# Substitutions in a nanobody designed against a Micavibrio DUF736 protein

The target was a DUF736 domain-containing protein from an unclassified Micavibrio.

Target sequence: MSIIANMKKQENGSFEGKLKTATLNLHLKLQPIGDAEANDNKPDFRAKIGSFEAGAGWNKISDNQNPYISVQIDAPEFPNPIYANLVQKDDQYILIWSRQN

Starting nanobody, numbered sequentially: QVQLVESGGGLVQAGGSLRLSCAASGSISSIELMGWYRQAPGKQRELVATINRRGELKYADSVKGRFTISRDNAKNTVYLQMNSLKPEDTAVYYCRHVILLRGVLEEYWGQGTQVTVSS

Computed backbone of the complex, before any changes:
């Protein structure tokens, strides 16, 4: 598992930060869709890279009862979709990538 | 903007009972998880009991059969009924909620209430 972004939570509930990997250095935003009702199948966030709609996020609660955001992003340039979890650590939010298999 | 206020702690003899309450106030769209944690002197904070929005329960092994979590959704209040109390249950008990606010799940904690069980 690798940290691929440090994200800052904004007052409107969005998250912003730089997605940094071996080859990527991109501005990532997670924007709330604004639906107050929980629905496991519908995304809770739009994921954007710049102005590009790159994917989605879902509010989840871990087995340890901690909230996190499950993030999936993809783009034509990506060899595979990126799956990562946004978790709070102290006052910071970190996006943690793991290989999907 | 969300506040959690615990009540119901105190001193009780071993074998006795206490009921803790935790009321949530403020702008709340939905509460996805309600629960109780505790921290004894010199120990790490541990989960005691949780109830999620669907009513699914989780208890620490050390309290199963003795403690019961329940809720009143109309009052945004969670309860912990603690029966057959033991000196080992002595701790500060914290209310914790995971609340959907502005599209984000966030955790909120109360200030804690002391429970002391004497032998």
């Amino acid at each position: 598992m690798s940290i691929i972004a440090n994200m800052k939570k904004q007052e409107n509930g969005s998250f912003e930060g730089k997605l940094k990997t071996a080859t990527l250095n991109l501005h990532l935003k997670l924007q709330p869709i604004g639906d107050a009702e929980a629905n496991d199948n519908k995304p809770d966030f739009r994921a954007k890279i710049g102005s590009f709609e790159a994917g989605a996020g879902w509010n989840k609660i871990s087995d340890n009862q901690n909230p996190y955001i499950s993030v999936q992003i993809d783009a034509p340039e990506f060899p595979n979709p990126i799956y990562a979890n946004l978790v709070q650590k102290d006052d910071q939010y970190i996006l943690i990538w793991s290989r999907q298999n | 903007q969300v506040q959690l206020v615990e009540s119901g702690g105190g001193l009780v003899q071993a074998g006795g009972s206490l009921r803790l309450s935790c009321a949530a106030s403020g702008s709340i769209s939905s509460i996805e998880l309600m629960g109780w944690y505790r921290q004894a002197p010199g120990k790490q904070r541990e989960l005691v009991a949780t109830i999620n929005r669907r009513g699914e329960l989780k208890y620490a092994d050390s309290v199963k059969g003795r403690f019961t979590i329940s809720r009143d959704n109309a009052k945004n209040t969670v309860y912990l009924q603690m029966n057959s109390l033991k000196p080992e249950d002595t701790a500060v008990y914290y209310c914790r909620h995971v609340i959907l606010l502005r599209g984000v799940l966030e955790e909120y904690w109360g200030q804690g209430t002391q429970v002391t069980v004497s032998s």

All structures and binding effects described here were computed, not measured.

## Arginine 96 to serine and valine 98 to alanine

For arginine 96 to serine with valine 98 to alanine, both in the binder's CDR3, the model expected binding to fall sharply. Arg96 had hydrogen-bonded to the target's Asn66 and Gln65 backbone, while Val98 had rested against target Pro67. The variant had no reliable bound structure, possibly because the shorter side chains could not reach these partners. The starting design remained the incumbent, the best so far.

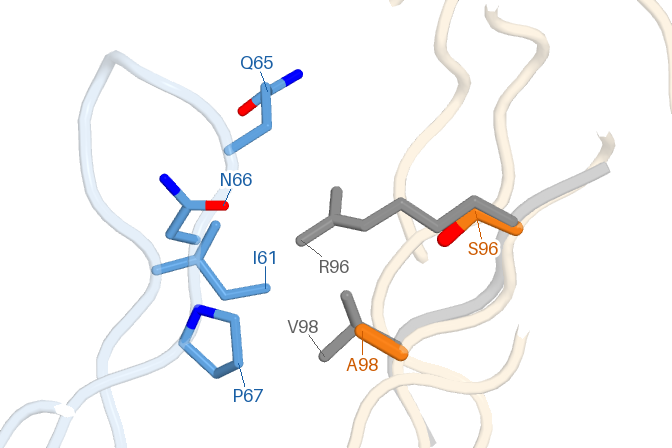
Ser96 and Ala98 overlaid on the earlier pose near target Ile61, Gln65, Asn66 and Pro67, with old side chains gray, new ones orange and target residues blue. Throughout, dashed lines are the polar contacts of just the one model drawn; some don't hold up in repeat predictions, and the text doesn't count them.

## Glycine 103 to proline

With glycine 103 to proline in CDR3, the binder was predicted to hold the target about as firmly. Proline kept glycine's backbone hydrogen bond to target Asn59 and added packing against Gly13, Pro32 and Phe45. The binder's Val104 lost contact with Gly13, perhaps offsetting the gain. The incumbent stayed.

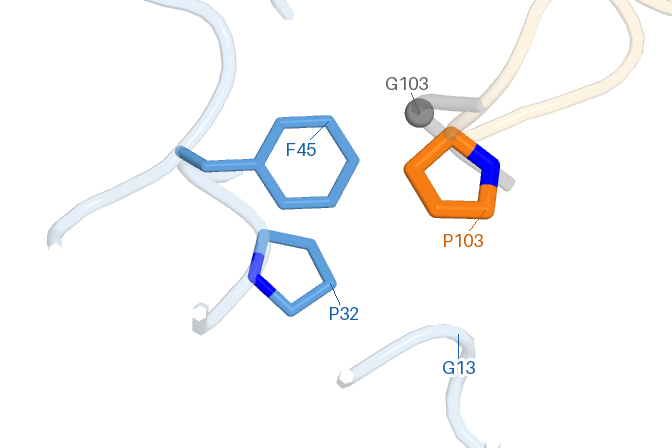
Glycine 103 to proline, with target Gly13, Pro32 and Phe45.

## Arginine 102 to glutamate

Arginine 102 to glutamate in CDR3 neither helped nor hurt predicted binding appreciably. Arginine had hydrogen-bonded to the backbone of target Glu11, whereas glutamate only grazed Pro32. Tolerance of a charge reversal suggested that this bond contributed little, although new contacts elsewhere may have compensated. Arg102 was retained.

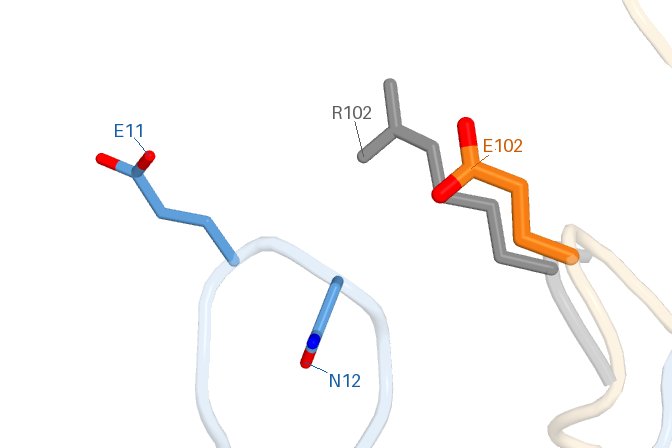
Arginine 102 to glutamate, with target Glu11 and Asn12.

## Arginine 53 to glutamine

After arginine 53 to glutamine in CDR2, the binder was expected to bind more readily, and the variant became the incumbent. Neither residue touched the target consistently. Elsewhere, the binder's Val98 gained packing against target Ile61 and its Glu106 a hydrogen bond to target Tyr93, while its Leu105 left Pro67. Both new contacts had also appeared in the previous step without benefit, so they did not explain the improvement.

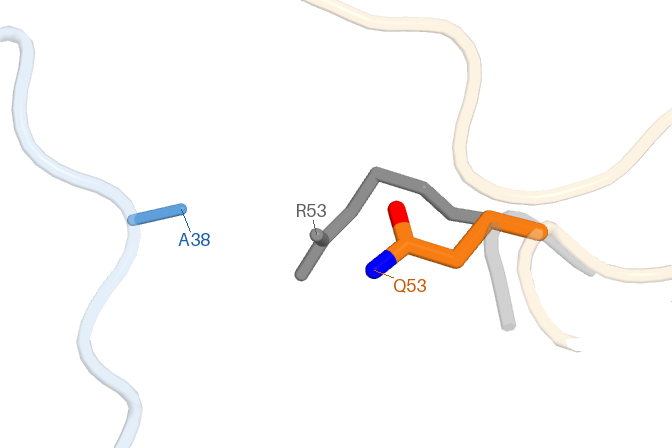
Arginine 53 to glutamine, with target Ala38.

## Leucine 33 to lysine and arginine 102 to methionine

The predicted affinity of the variant combining leucine 33 to lysine in CDR1 and arginine 102 to methionine in CDR3 decreased greatly. Leu33 had lain against target Gln65, while Arg102 only brushed Pro32 in the incumbent. No dependable complex emerged, and the pair was dropped. Since position 102 had tolerated glutamate, a charge replacing Leu33's nonpolar surface was the likelier cause, though it was not tested alone.

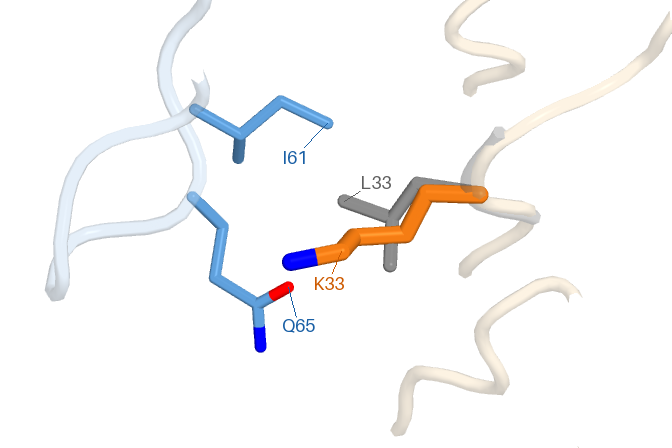
Leucine 33 to lysine overlaid on the earlier pose, with target Ile61 and Gln65.

## Valine 98 to isoleucine and leucine 101 to isoleucine

Valine 98 to isoleucine with leucine 101 to isoleucine, both in CDR3, had essentially no predicted effect. Ile98 covered target Ile61 and Pro67, as valine already did, and neither residue at 101 made a lasting contact. The binder's Leu105 regained Pro67 but lost its backbone hydrogen bond to Asn59, and the bond from Glu106 to target Tyr93 disappeared. The incumbent was unchanged.

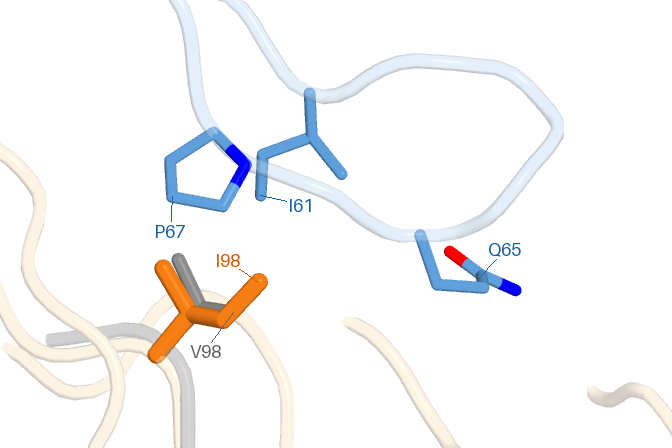
Valine 98 to isoleucine, with target Ile61, Gln65 and Pro67.

## Leucine 100 to lysine and valine 104 to proline

For leucine 100 to lysine with valine 104 to proline in CDR3, the model expected binding to rise. Leu100 had scarcely reached target Asn59, whereas lysine formed a salt bridge with Asp44. Pro104 kept valine's packing against target Gly13 and Phe45 and added Phe15. Proline's ring suits aromatic faces and may also have stiffened the loop. The contributions were not separated, and both substitutions entered the incumbent.

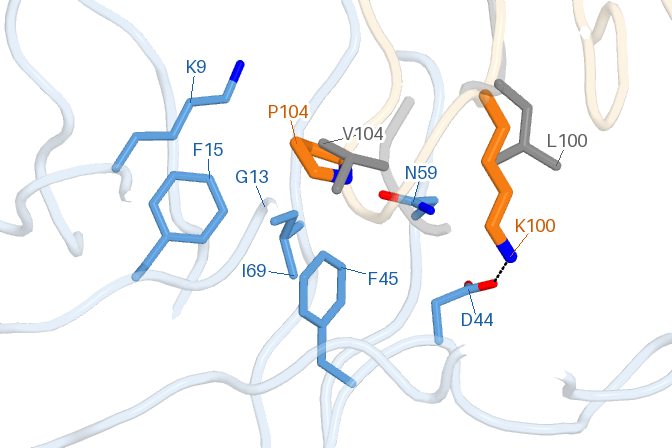
Leucine 100 to lysine and valine 104 to proline, with target residues including Gly13, Phe15, Asp44 and Phe45.

## Lysine 100 to arginine and glycine 103 to leucine

With lysine 100 to arginine and glycine 103 to leucine, the binder was predicted to hold the target far less firmly. No trustworthy pose remained to show either the salt bridge to target Asp44 or the backbone bond to Asn59. Arginine preserved the charge, making leucine's bulk the more plausible problem. Neither was kept.

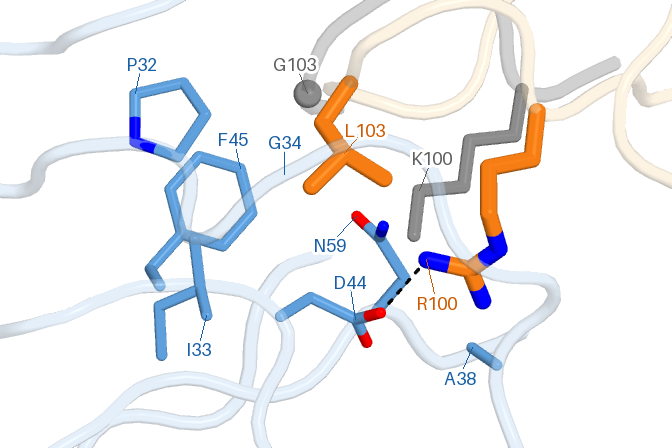
Lysine 100 to arginine and glycine 103 to leucine, with target residues including Pro32, Asp44, Phe45 and Asn59.

## Glycine 103 to tyrosine

Glycine 103 to tyrosine, evaluated alone, severely hurt predicted binding and was discarded. Glycine had bonded to target Asn59 through its backbone, but the variant could not be placed with confidence. The position apparently lacked room for an aromatic ring, although it had earlier accommodated the compact proline.

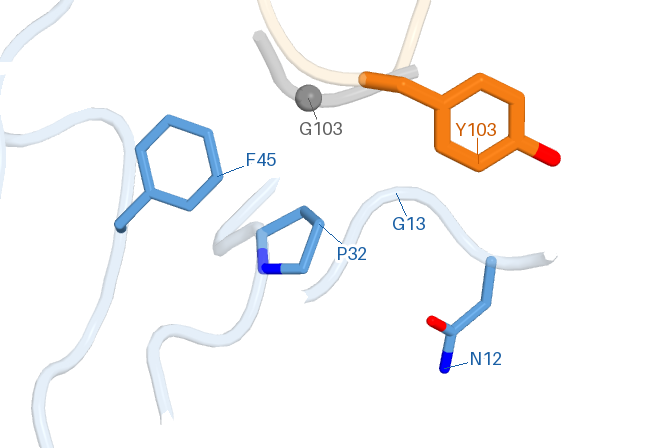
Glycine 103 to tyrosine, with target Asn12, Gly13, Pro32 and Phe45.

## Valine 98 to isoleucine and leucine 101 to isoleucine, alongside Lys100 and Pro104

When valine 98 to isoleucine and leucine 101 to isoleucine were applied to the current incumbent, the binder was expected to bind more readily. Here Val98 had reached only target Pro67, and the larger isoleucine added Ile61. Position 101 still had no stable contact, while the binder's Arg102 lost its bond to target Glu11 and Leu105 left Pro67. The previously neutral pair may have helped because there was now a hydrophobic gap to fill. Both were carried forward.

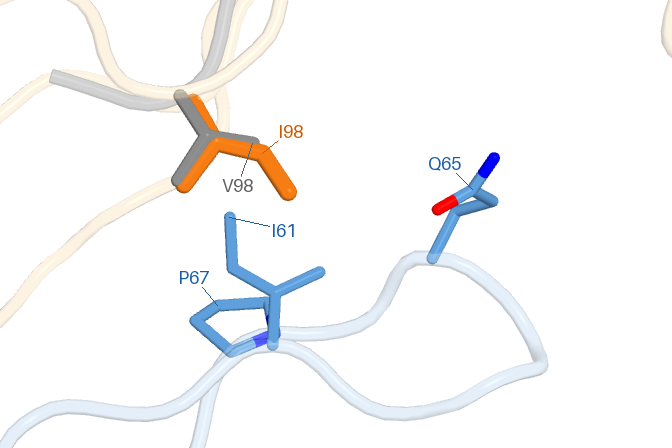
Valine 98 to isoleucine in this background, with target Ile61, Gln65 and Pro67.

## Glutamine 53 to lysine and leucine 57 to isoleucine

Predicted affinity was roughly maintained with glutamine 53 to lysine and leucine 57 to isoleucine in CDR2. Neither original residue had engaged the target steadily, nor did Ile57. Lys53 and the binder's Arg54 both formed salt bridges with target Asp40. Exposed charge pairs often barely repay the cost of shedding water, which might explain the lack of benefit. The incumbent stood.

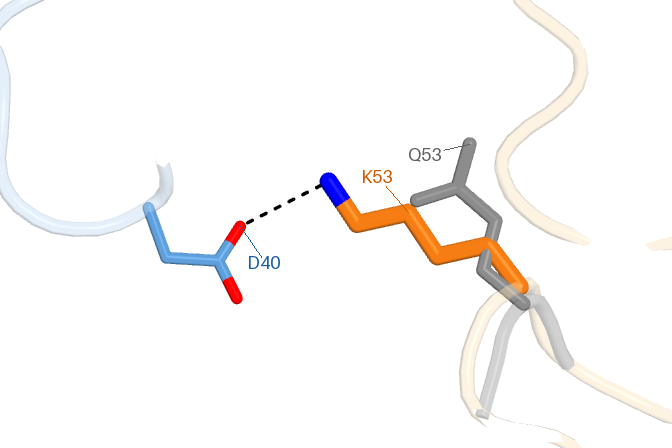
Glutamine 53 to lysine, with target Asp40.

## Isoleucine 98 to valine and glycine 103 to valine

Isoleucine 98 to valine with glycine 103 to valine was predicted to be strongly unfavorable and was not adopted. Position 98 lost its hold on target Ile61 and Pro67, and Val103 merely grazed Asn59 where glycine had hydrogen-bonded. The binder's Leu105 also lost its bond to Asn59, and Pro104 left Phe15. These losses suggested a displaced loop, but either substitution could have contributed.

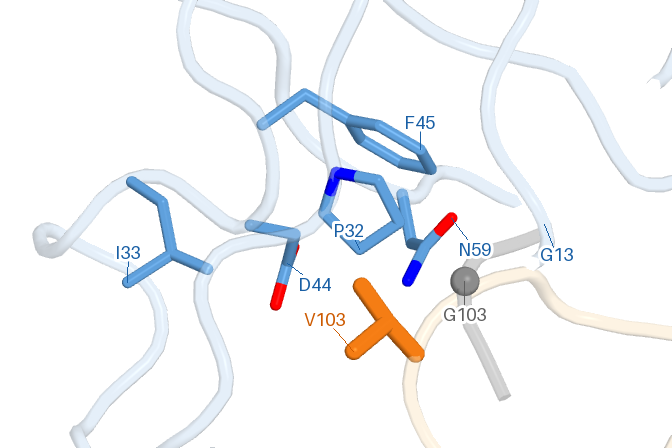
Glycine 103 to valine, with target residues including Pro32, Phe45 and Asn59.

## Arginine 96 to aspartate and leucine 105 to tyrosine

For arginine 96 to aspartate with leucine 105 to tyrosine in CDR3, the model expected binding to fall steeply. Arg96 had bonded to target Gln65 and Asn66. Leu105 had packed against Asn59 and Ile61, with a backbone bond to Asn59. Aspartate is short and cannot replace arginine's hydrogen-bond donors, and tyrosine may have been too large, but no credible pose was available to check either idea. Both were dropped.

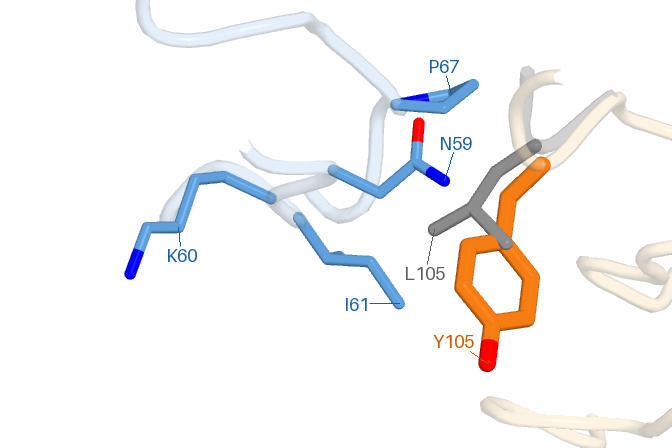
Leucine 105 to tyrosine overlaid on the earlier pose, with target Asn59, Lys60, Ile61 and Pro67.

## Lysine 100 to histidine and proline 104 to valine

With lysine 100 to histidine and proline 104 to valine, the binder was predicted to hold the target much less firmly. Histidine, largely uncharged at neutral pH, gave up the salt bridge to target Asp44 and lay against Ala36. Val104 kept proline's contacts with Gly13, Phe15 and Phe45, but the binder's Leu105 lost its backbone bond to Asn59, possibly reflecting a looser loop. The incumbent stayed.

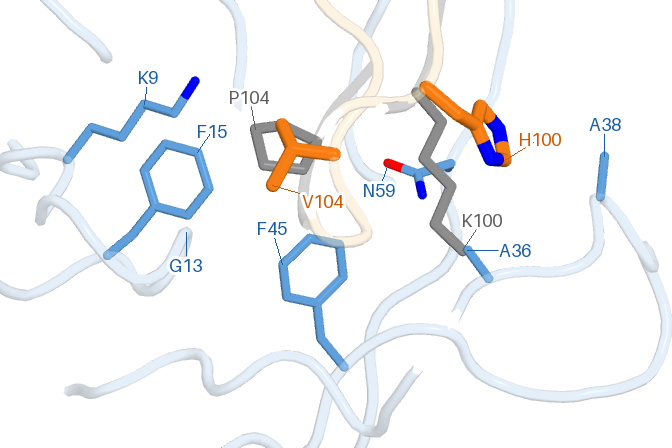
Lysine 100 to histidine and proline 104 to valine, with target residues including Gly13, Phe15, Ala36 and Phe45.

## Leucine 57 to isoleucine and lysine 100 to leucine

Leucine 57 to isoleucine with lysine 100 to leucine neither helped nor hurt computed binding noticeably, and the pair was not kept. Position 57 still had no steady partner. Leu100 traded the salt bridge with target Asp44 for a marginal touch on Asn59, while the binder's Pro104 gained contact with Lys9. The bridge therefore seemed dispensable, pointing indirectly to Pro104 as the more valuable of the two residues introduced together.

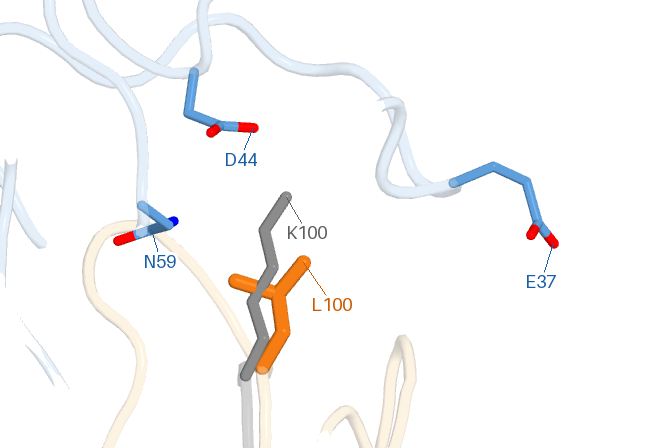
Lysine 100 to leucine, with target Glu37, Asp44 and Asn59.

## Isoleucine 98 to valine and glycine 103 to serine

After isoleucine 98 to valine and glycine 103 to serine, the binder was expected to bind far less readily. Ser103 kept the bond to target Asn59, packed against Pro32 and Phe45, and hydrogen-bonded to the Asp44 backbone. However, Val98 lost Ile61, and the binder's Thr50 and Leu105 lost their bonds to Gln65 and Asn59, respectively. Local gains apparently did not offset losses across the interface, and the incumbent was retained.

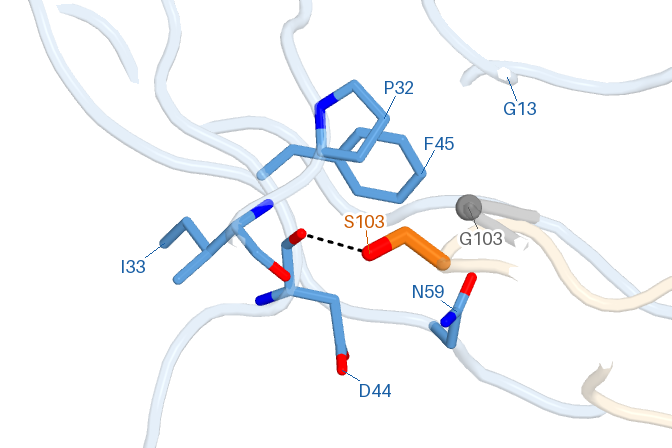
Glycine 103 to serine, with target residues including Pro32, Asp44, Phe45 and Asn59.

## The final design and the target's preferences

The best design carried Gln53, Ile98, Lys100, Ile101 and Pro104. It had a confidently modelled interface and was predicted to bind far better than the starting nanobody.

Final sequence: QVQLVESGGGLVQAGGSLRLSCAASGSISSIELMGWYRQAPGKQRELVATINQRGELKYADSVKGRFTISRDNAKNTVYLQMNSLKPEDTAVYYCRHIIKIRGPLEEYWGQGTQVTVSS

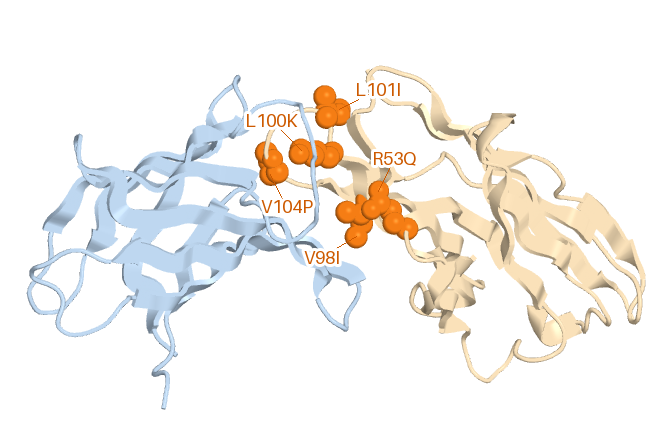
The final complex, with the target pale blue, the binder pale orange and side chains that differ from the start as orange spheres.

The predictions favored an interface carried mainly by CDR3. Its nonpolar contacts came from a branched side chain at 98, preferably isoleucine, on target Ile61 and Pro67, proline at 104 on Gly13, Phe15 and Phe45, and leucine at 105 on Asn59 and Ile61. The backbones of Gly103 and Leu105 bonded to target Asn59, and Arg96 supplied long-reaching donors for Gln65 and Asn66.

Around this core, the binder's Leu33 and Thr50 met target Gln65, Lys58 bonded to the Asp63 backbone, and Glu106 paired with Lys9. Of these, only Leu33 was varied. Position 100 accepted lysine or leucine, and 102 tolerated glutamate. Glutamine was favored over arginine at 53, for reasons the contacts left unclear.

The predictions argued against bulk at 103, where only proline matched glycine, and only in the starting design. On the weaker evidence of paired substitutions, they also disfavored serine or valine at 103, shorter residues at 96 and 98, lysine at 33, tyrosine at 105 and giving up Pro104. Extra salt bridges to target Asp40 brought no predicted advantage.